Tuning an antibody against a Mapvirus VRR-NUC protein

The antibody Fv in this design run covers a loop, the helix that follows it and some nearby strands on the VRR-NUC domain-containing protein from Mapvirus. The surface mixes charged side chains with aromatic and aliphatic ones. All structures and outcomes here are computed predictions, not measurements.

Target sequence: MQPEARIGQKIRKYLEDDLGAFVFKVHGGPQMMAGLPDLIACYRGTFWGIEVKQPGQRPTPRQEWVHSMIKRAGGSVIVATCVEDVSSVIYDPV

Starting antibody: VH: QVQLVQSGAEVKKPGSSVKVSCKASGGTFEVHWNSWVRQAPGQGLEYLGEVNLLYRKANYNKKFKGRVTITADKSTSTAYMELSSLRSEDTAVYYCARGSIDPEDLGERVAYWGQGTMVTVSS VL: DVVMTQSPLSLPVTLGQPASISCRSSQSLTDDEGQIALNWFQQRPGQSPRRLIYKASNRASGVPDRFSGSGSGTDFTLKISRVEAEDVGVYYCMQDFLVPNTFGQGTKLEIK

Backbone model:
């Protein structure tokens, strides 16, 4: 099992169980838009993308382009290596 | 065209702090990486860290952990680098750099450079 | 940290002749989408660095076509097909695959 998958499962559990967010796990495939975040959540009316990474890793160039489009549309994106990377941001609305 | 204009040269004593600014013009500010790189006299380039307001995230070179703080202000389109507990070895030109995020330059983290700010640390 | 090693560190070249600069990384710089996080910068005497090549082989806007980049995995090359006087300066490779960004030591290109 990949380490990002375990982190993603913990983040999904936090979002669903602790916050009551609607969460969709993005599975790659030829018919899926490239660069989508690993998780998409709706929480209190806001679109959240969650990009799960190991420490020191960054989003890919394609992912960064998609993240910029999400931001322009009024959504938010988090790059997370742990649950705390999500919980510290999603409770602090901007 | 993106332009990065940095604050002026600084002379500092050991133990003090310096804060260098980098004002960007052109393009959307809050979606780009803003990074800082320094060059000691006669030496190569050294990355200090970066910030991107899209992600509300700063990354640092662990060599400088605890001494470097990098921030950005969307309202003024300005990035800042503060280096504390200055030593003579911190004497260098400090550059800001900015990424590009458009179809042709997707994911470029260092695409444009400021003019540099000389910071001299001497007793 | 990813270690970037350039060679040569000093490169005297006759005007009009080709130049070649090597850069080696301590690990692969290729991401999950096949993009290569390897960049080349030129620093002319007394100036800020400027971007020459990104993603190993793409020329930045305004860079003459005598500059080309190649390579994959851990081995990369910057080539200048015909060196001109304005090409004098120091050339750096840089990886932005992993934090922290790291640079090669630089290659000083001089006209003989």
């Amino acid at each position: 099992m990949q380490p990002e998958a375990r982190i993603g499962q913990k983040i999904r559990k936090y979002l669903e169980d602790d916050l009551g967010a609607f969460v969709f796990k993005v599975h790659g495939g030829p018919q899926m838009m490239a660069g989508l975040p690993d998780l998409i959540a709706c929480y209190r009316g806001t679109f959240w993308g969650i990009e799960v990474k190991q420490p020191g890793q960054r989003p890919t160039p394609r992912q960064e382009w998609v993240h910029s489009m999400i931001k322009r549309a009024g959504g938010s994106v988090i790059v997370a290596t742990c649950v705390e990377d999500v919980s510290s941001v999603i409770y602090d609305p901007v | 065209q993106v332009q990065l204009v940095q604050s002026g040269a600084e002379v500092k004593k050991p133990g003090s702090s310096v804060k260098v600014s980098c004002k960007a013009s052109g393009g959307t500010f809050e979606v780009h990486w803003n990074s800082w790189v320094r060059q000691a006299p006669g030496q190569g380039l050294e990355y200090l860290g970066e910030v991107n307001l899209l992600y509300r995230k700063a990354n640092y070179n662990k060599k400088f952990k605890g001494r470097v703080t990098i921030t950005a202000d969307k309202s003024t389109s300005t990035a800042y680098m503060e280096l504390s507990s200055l030593r003579s070895e911190d004497t260098a030109v400090y550059y800001c750099a900015r990424g590009s995020i458009d179809p042709e330059d997707l994911g470029e983290r260092v695409a444009y450079w400021g003019q540099g700010t000389m910071v001299t640390v001497s007793s | 940290d990813v270690v970037m090693t350039q060679s040569p560190l000093s490169l005297p070249v006759t005007l009009g002749q080709p130049a070649s600069i090597s850069c080696r990384s301590s690990q692969s710089l290729t991401d999950d989408e096949g993009q290569i996080a390897l960049n080349w910068f030129q620093q002319r005497p007394g100036q800020s660095p400027r971007r020459l090549i990104y993603k190993a082989s793409n020329r930045a806007s305004g860079v003459p076509d005598r500059f080309s980049g190649s390579g994959s995995g851990t081995d990369f090359t910057l080539k200048i097909s015909r060196v001109e006087a304005e090409d004098v300066g120091v050339y750096y490779c840089m990886q932005d695959f992993l934090v922290p960004n790291t640079f090669g030591q630089g290659t000083k290109l001089e006209i003989k």

Numbering is sequential along each chain. Antibody residues are marked VH or VL, and unmarked residues belong to the target. Each candidate is built on and compared with the current lead, initially the starting antibody.

Do VH Tyr55 to Ala and VL Phe97 to Tyr improve binding? The original tyrosine hydrogen-bonds to His67 and rests against Val77 and Val79, while the phenylalanine only grazes Gly56 and Arg58.

Result: No, predicted binding drops sharply. No reliable complex emerges, so new contacts cannot be read. Losing the VH ring is a plausible cause, though neither replacement is tested alone.

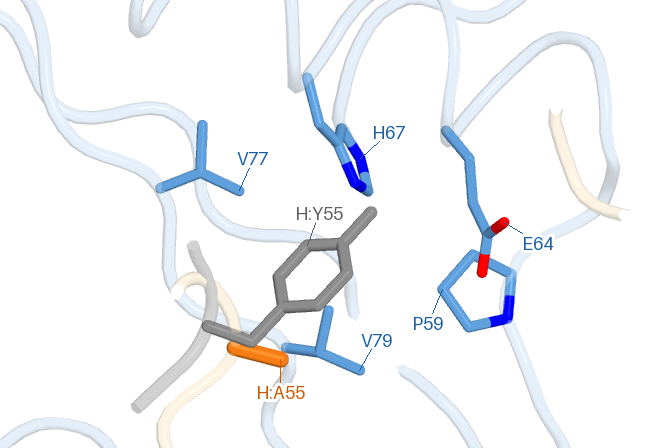
VH Tyr55 to Ala near His67, Val77 and Val79, with the old side chain gray, the new one orange and target residues blue. Each close-up shows one of several predicted models, with close polar atoms joined by dashes; the text follows the consensus of the predictions, so the two can differ.

Is the candidate with VH Glu30 to Asp and VL Asp32 to Glu a stronger binder? Neither original residue holds a steady contact.

Result: Yes, it is predicted to be stronger and becomes the current lead. VL Glu32 forms a salt bridge with Lys53, hydrogen-bonds to Gln63 and touches Thr60, probably thanks to its longer reach. VH Asp30 just brushes Lys71.

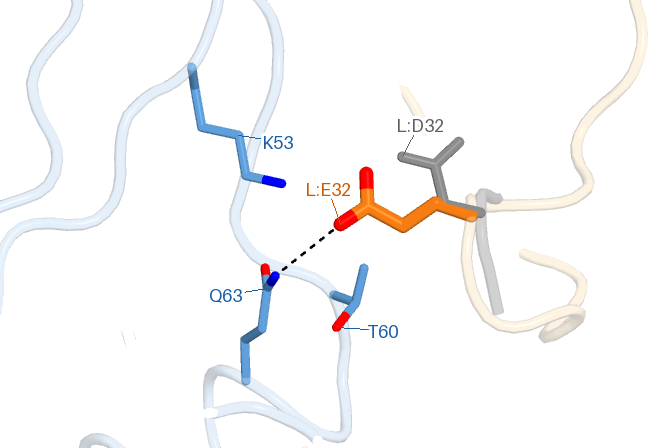
VL Asp32 to Glu beside Lys53, Thr60 and Gln63.

Compared with the current lead, does binding improve with VH Ile101 to Asn and VL Asp31 to Thr? The isoleucine lies against Trp65, the aspartate against Thr60.

Result: No, predicted binding declines. Neither new residue keeps a steady contact. Polar asparagine may suit the tryptophan ring poorly, and threonine removes a negative charge near a basic surface.

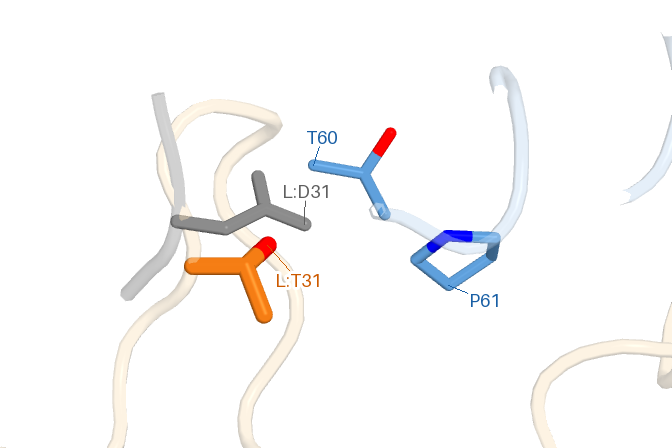
VL Asp31 to Thr near Thr60 and Pro61.

Do VH Ile101 to Val and VH Leu106 to Glu make a better or a worse binder? Both original residues touch Trp65, and the leucine also meets Pro61 and Arg62.

Result: Neither; predicted binding is comparable, and the lead stays. Valine skims Trp65 and Ser68, while glutamate finds no lasting partner. The lost contacts do not explain the even outcome.

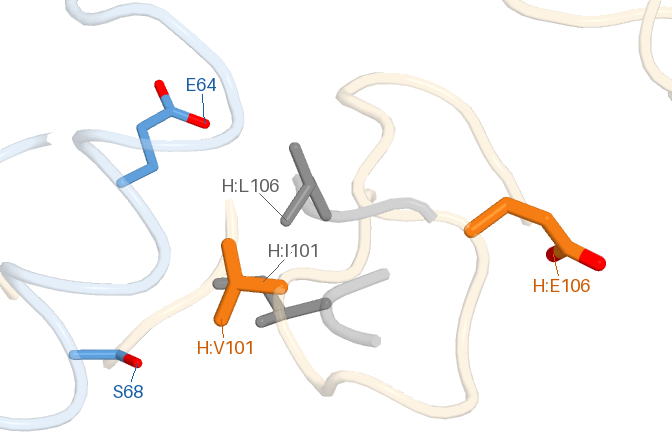
VH Leu106 to Glu and VH Ile101 to Val, with Glu64 and Ser68 drawn and the old binder overlaid on the new pose.

Does binding go up with VH Tyr55 to Arg and VL Asp96 to Ser? The tyrosine sits among Pro59, His67, Val77 and Val79, and the aspartate's backbone hydrogen-bonds to Arg58.

Result: No, it is predicted to bind far worse, with no dependable placement on the target. Arginine's charge may fit this largely nonpolar patch badly, although the VL replacement could contribute.

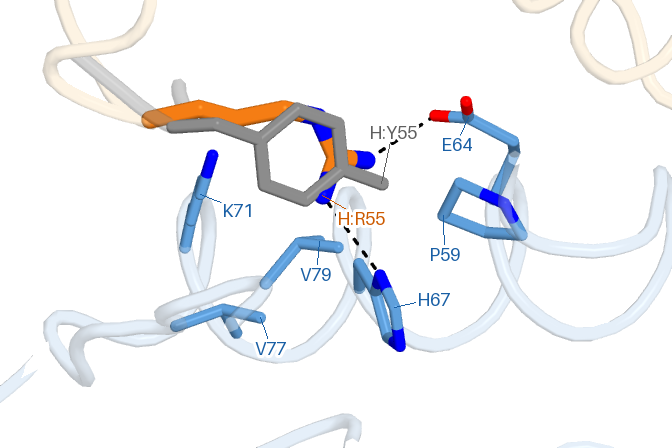
VH Tyr55 to Arg among Pro59, His67, Val77 and Val79.

Is the binder stronger with VL Phe97 to Thr, VL Leu98 to Gln and VL Val99 to Tyr? The phenylalanine grazes the target loop, and the leucine touches Gln57. The valine meets Arg58 and shares a backbone hydrogen bond with Gly56.

Result: No, it is modelled as weaker. VL Tyr99 still touches Arg58, and VL Asp96 gains a salt bridge there, but the Gly56 bond and Gln57 contact disappear. The two loops probably fit together less closely.

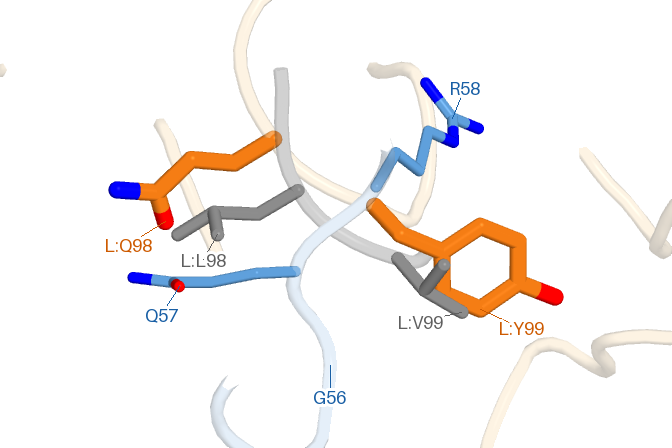
VL Val99 to Tyr and VL Leu98 to Gln beside Gly56, Gln57 and Arg58.

Do VH Asp102 to Ile and VL Glu33 to Trp improve on the current lead? The aspartate hardly reaches Trp65, while the glutamate hydrogen-bonds to Thr60 and pairs with Arg62.

Result: No, computed binding declines. The isoleucine remains peripheral. The tryptophan keeps the Thr60 bond and reaches Ala34, and Arg62 now pairs with VH Asp105. However, neighbouring VL Glu32 loses its bonds to Lys53 and Gln63, suggesting that the bulky ring disturbs this loop.

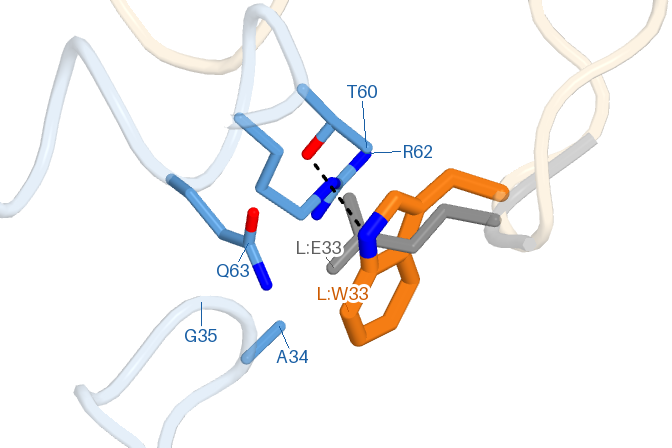
VL Glu33 to Trp near Ala34, Thr60 and Arg62.

Is the binder better or worse with VH Ile101 to Val and VH Arg109 to Asn? The isoleucine touches Trp65. The arginine bonds to Glu64 and the Pro59 backbone, and lies against Arg58.

Result: Better, by prediction, and both replacements carry forward. Valine keeps the Trp65 contact, while asparagine only brushes Glu64. Relieving repulsion between the two arginines may outweigh the lost bonds.

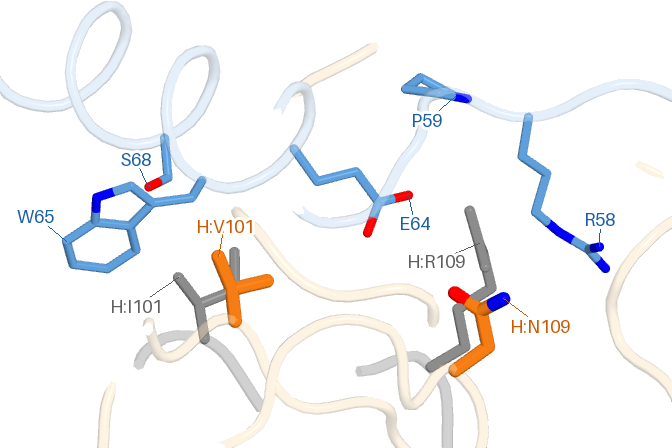
VH Arg109 to Asn and VH Ile101 to Val near Arg58, Glu64 and Trp65.

Do VH Leu54 to Gln and VH Asp102 to Met increase binding? The leucine contacts His67, Ser68, Lys71 and Val77, and the aspartate skims Trp65.

Result: No, predicted binding falls. Methionine settles against Trp65, but glutamine retains only His67. The lost nonpolar packing likely matters more than the gain.

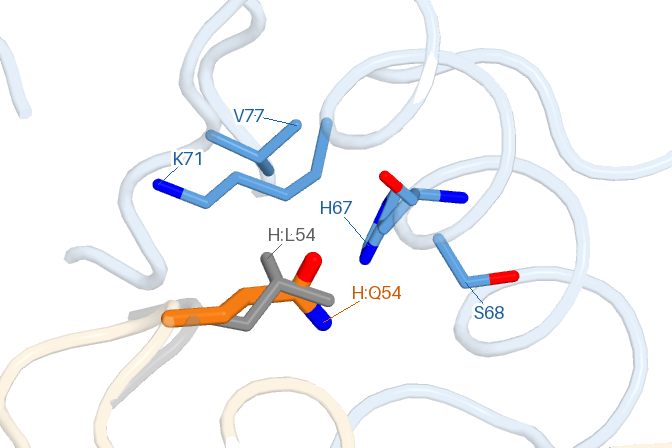
VH Leu54 to Gln beside His67, Ser68, Lys71 and Val77.

Do VH Thr28 to Asp, VL Glu33 to Asp and VL Asn101 to Asp give a stronger binder? The threonine has no stable partner, the glutamate hydrogen-bonds to Thr60, and the asparagine to Arg58.

Result: Yes, it is predicted to be stronger and takes over as the current lead. VH Asp28 forms a salt bridge with Arg72, VL Asp101 forms one with Arg58, and VL Asp33 keeps the Thr60 bond. Better charge matching is the likely reason, though individual contributions are unresolved.

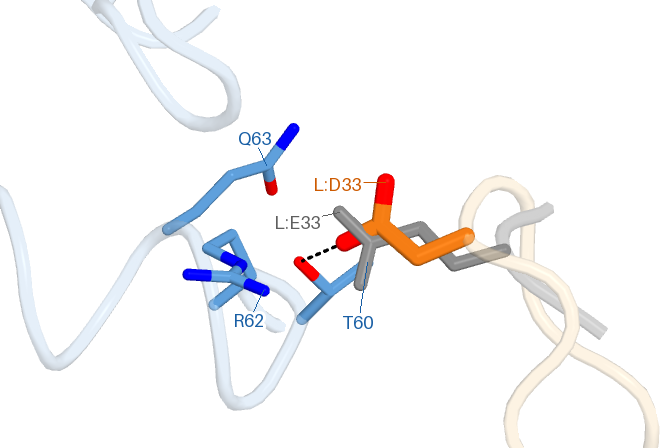
VL Glu33 to Asp near Thr60, Arg62 and Gln63.

Against this lead, does binding improve with VH Trp33 to Asp and VL Glu32 to Asp? The tryptophan leans on Arg58 and hydrogen-bonds to Glu64. The glutamate engages Lys53, Thr60 and Gln63.

Result: No, predicted binding declines steeply. VH Asp33 sits near Glu64, and VL Asp32, though still paired with Lys53, lies close to Glu4 and Glu51. Both probably suffer charge repulsion.

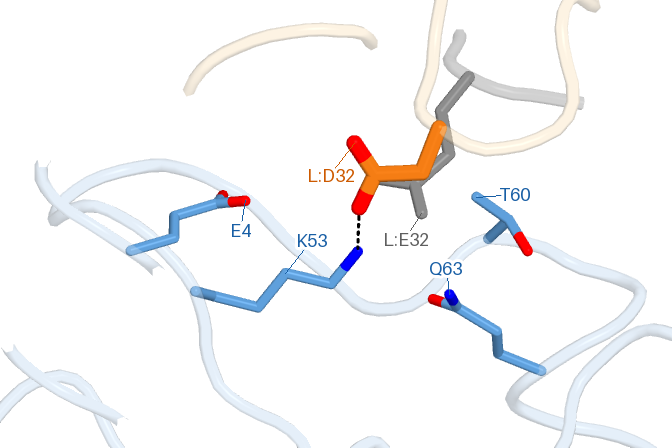
VL Glu32 to Asp near Glu4, Lys53, Thr60 and Gln63.

Do VH Tyr55 to Asn, VH Leu106 to Phe and VH Gly107 to Glu help or hurt? The tyrosine occupies its patch by His67, the leucine touches Arg62, and the glycine grazes Pro61.

Result: They make a far worse binder in the model. Asparagine bonds to His67 and, through its backbone, Val79; phenylalanine meets Arg62 and Trp65; glutamate holds nothing steadily. The missing tyrosine ring and lost salt bridges to Lys71 and Arg72 may outweigh the new contacts.

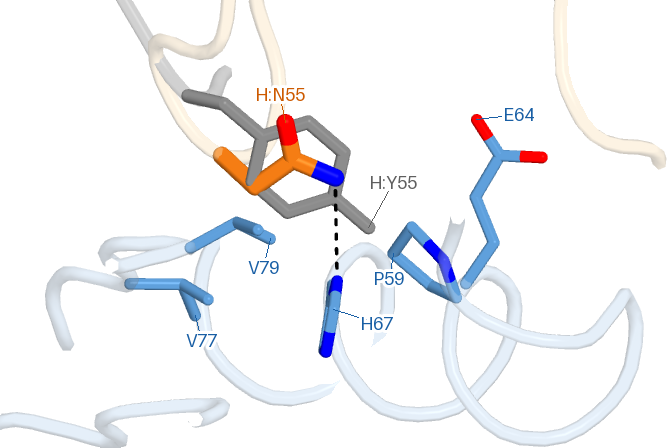
VH Tyr55 to Asn among Pro59, His67, Val77 and Val79.

Does binding rise with VH Leu54 to Phe and VH Asp102 to Gly? The leucine rests on His67 and Lys71, while the aspartate has no consistent contact.

Result: No, predicted binding stays about the same, and the lead is kept. Phenylalanine also reaches Ser76 and Val77, glycine skims Trp65, and VH Asp28 switches from Arg72 to Lys71. A larger nonpolar side chain seems tolerated here.

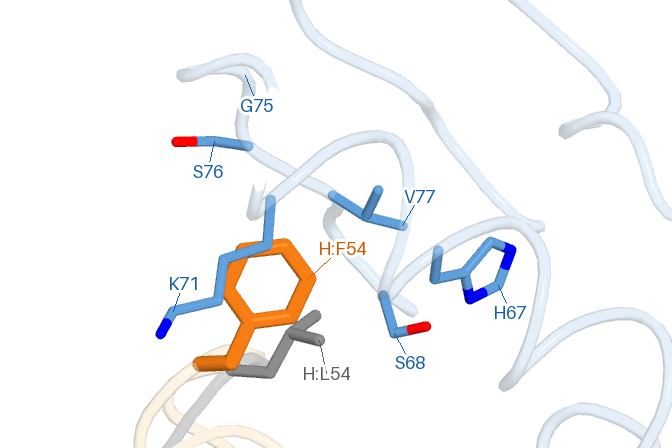
VH Leu54 to Phe beside His67, Lys71, Ser76 and Val77.

Is the candidate with VH Trp33 to Glu and VH Tyr55 to Asn stronger? The tryptophan contacts Arg58 and Glu64, and the tyrosine covers Pro59, His67, Val77 and Val79.

Result: No, it is predicted to be much weaker. The new glutamate lies near Glu64, asparagine keeps the valines but loses His67, and the salt bridges to Lys71 and Arg72 break. Repulsion and lost aromatic packing plausibly combine.

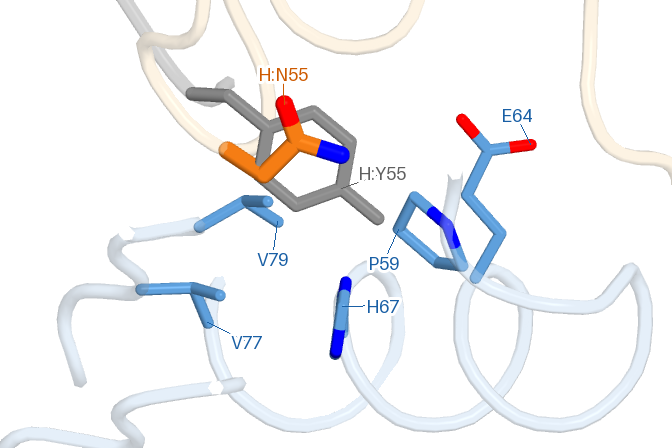
VH Tyr55 to Asn near Glu64, His67, Val77 and Val79.

Do VH Leu54 to Phe, VH Lys57 to Ile and VH Asp102 to Gly improve on the current lead? The leucine touches His67 and Lys71, the lysine brushes Val79, and the aspartate lacks a steady partner.

Result: No, predicted binding is on a par, so the lead stands. Phenylalanine again reaches Ser76 and Val77, and isoleucine rests on Val79. Since the other two replacements were already neutral together, the isoleucine appears to add little.

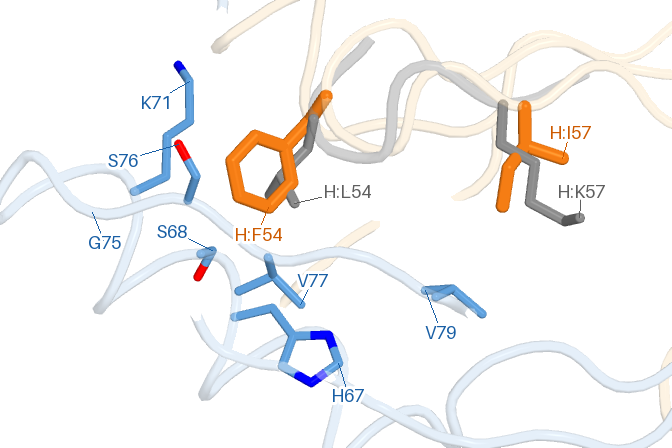
VH Leu54 to Phe and VH Lys57 to Ile near His67, Lys71, Val77 and Val79.

The best design carries VH Thr28 to Asp, VH Glu30 to Asp, VH Ile101 to Val, VH Arg109 to Asn, VL Asp32 to Glu, VL Glu33 to Asp and VL Asn101 to Asp. It is predicted to bind far better than the start, with a confidently modelled interface.

Final antibody: VH: QVQLVQSGAEVKKPGSSVKVSCKASGGDFDVHWNSWVRQAPGQGLEYLGEVNLLYRKANYNKKFKGRVTITADKSTSTAYMELSSLRSEDTAVYYCARGSVDPEDLGENVAYWGQGTMVTVSS VL: DVVMTQSPLSLPVTLGQPASISCRSSQSLTDEDGQIALNWFQQRPGQSPRRLIYKASNRASGVPDRFSGSGSGTDFTLKISRVEAEDVGVYYCMQDFLVPDTFGQGTKLEIK

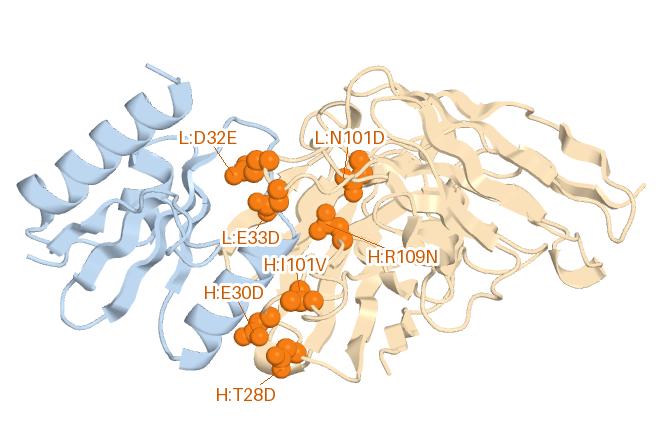
The final complex, with the target pale blue, the binder pale orange and side chains that differ from the start as orange spheres.

The predictions favor an aromatic core, with VH Tyr55 against His67, Val77 and Val79, and VH Trp33 against Arg58 and Glu64. Every candidate replacing either fares far worse, though always alongside other replacements. Nonpolar side chains seem preferred at VH 54, beside His67, and VH 101, beside Trp65, as does keeping the backbone bond from VL Val99 to Gly56.

Around that core, they favor well-placed acids: VH Asp28 for Arg72, VH Asp30 for Lys71, VH Glu50 and VL Asp101 for Arg58, and the longer VL Glu32 for Lys53. They argue against a positive charge beside Arg58, an acid facing Glu64 and a bulky ring at VL 33.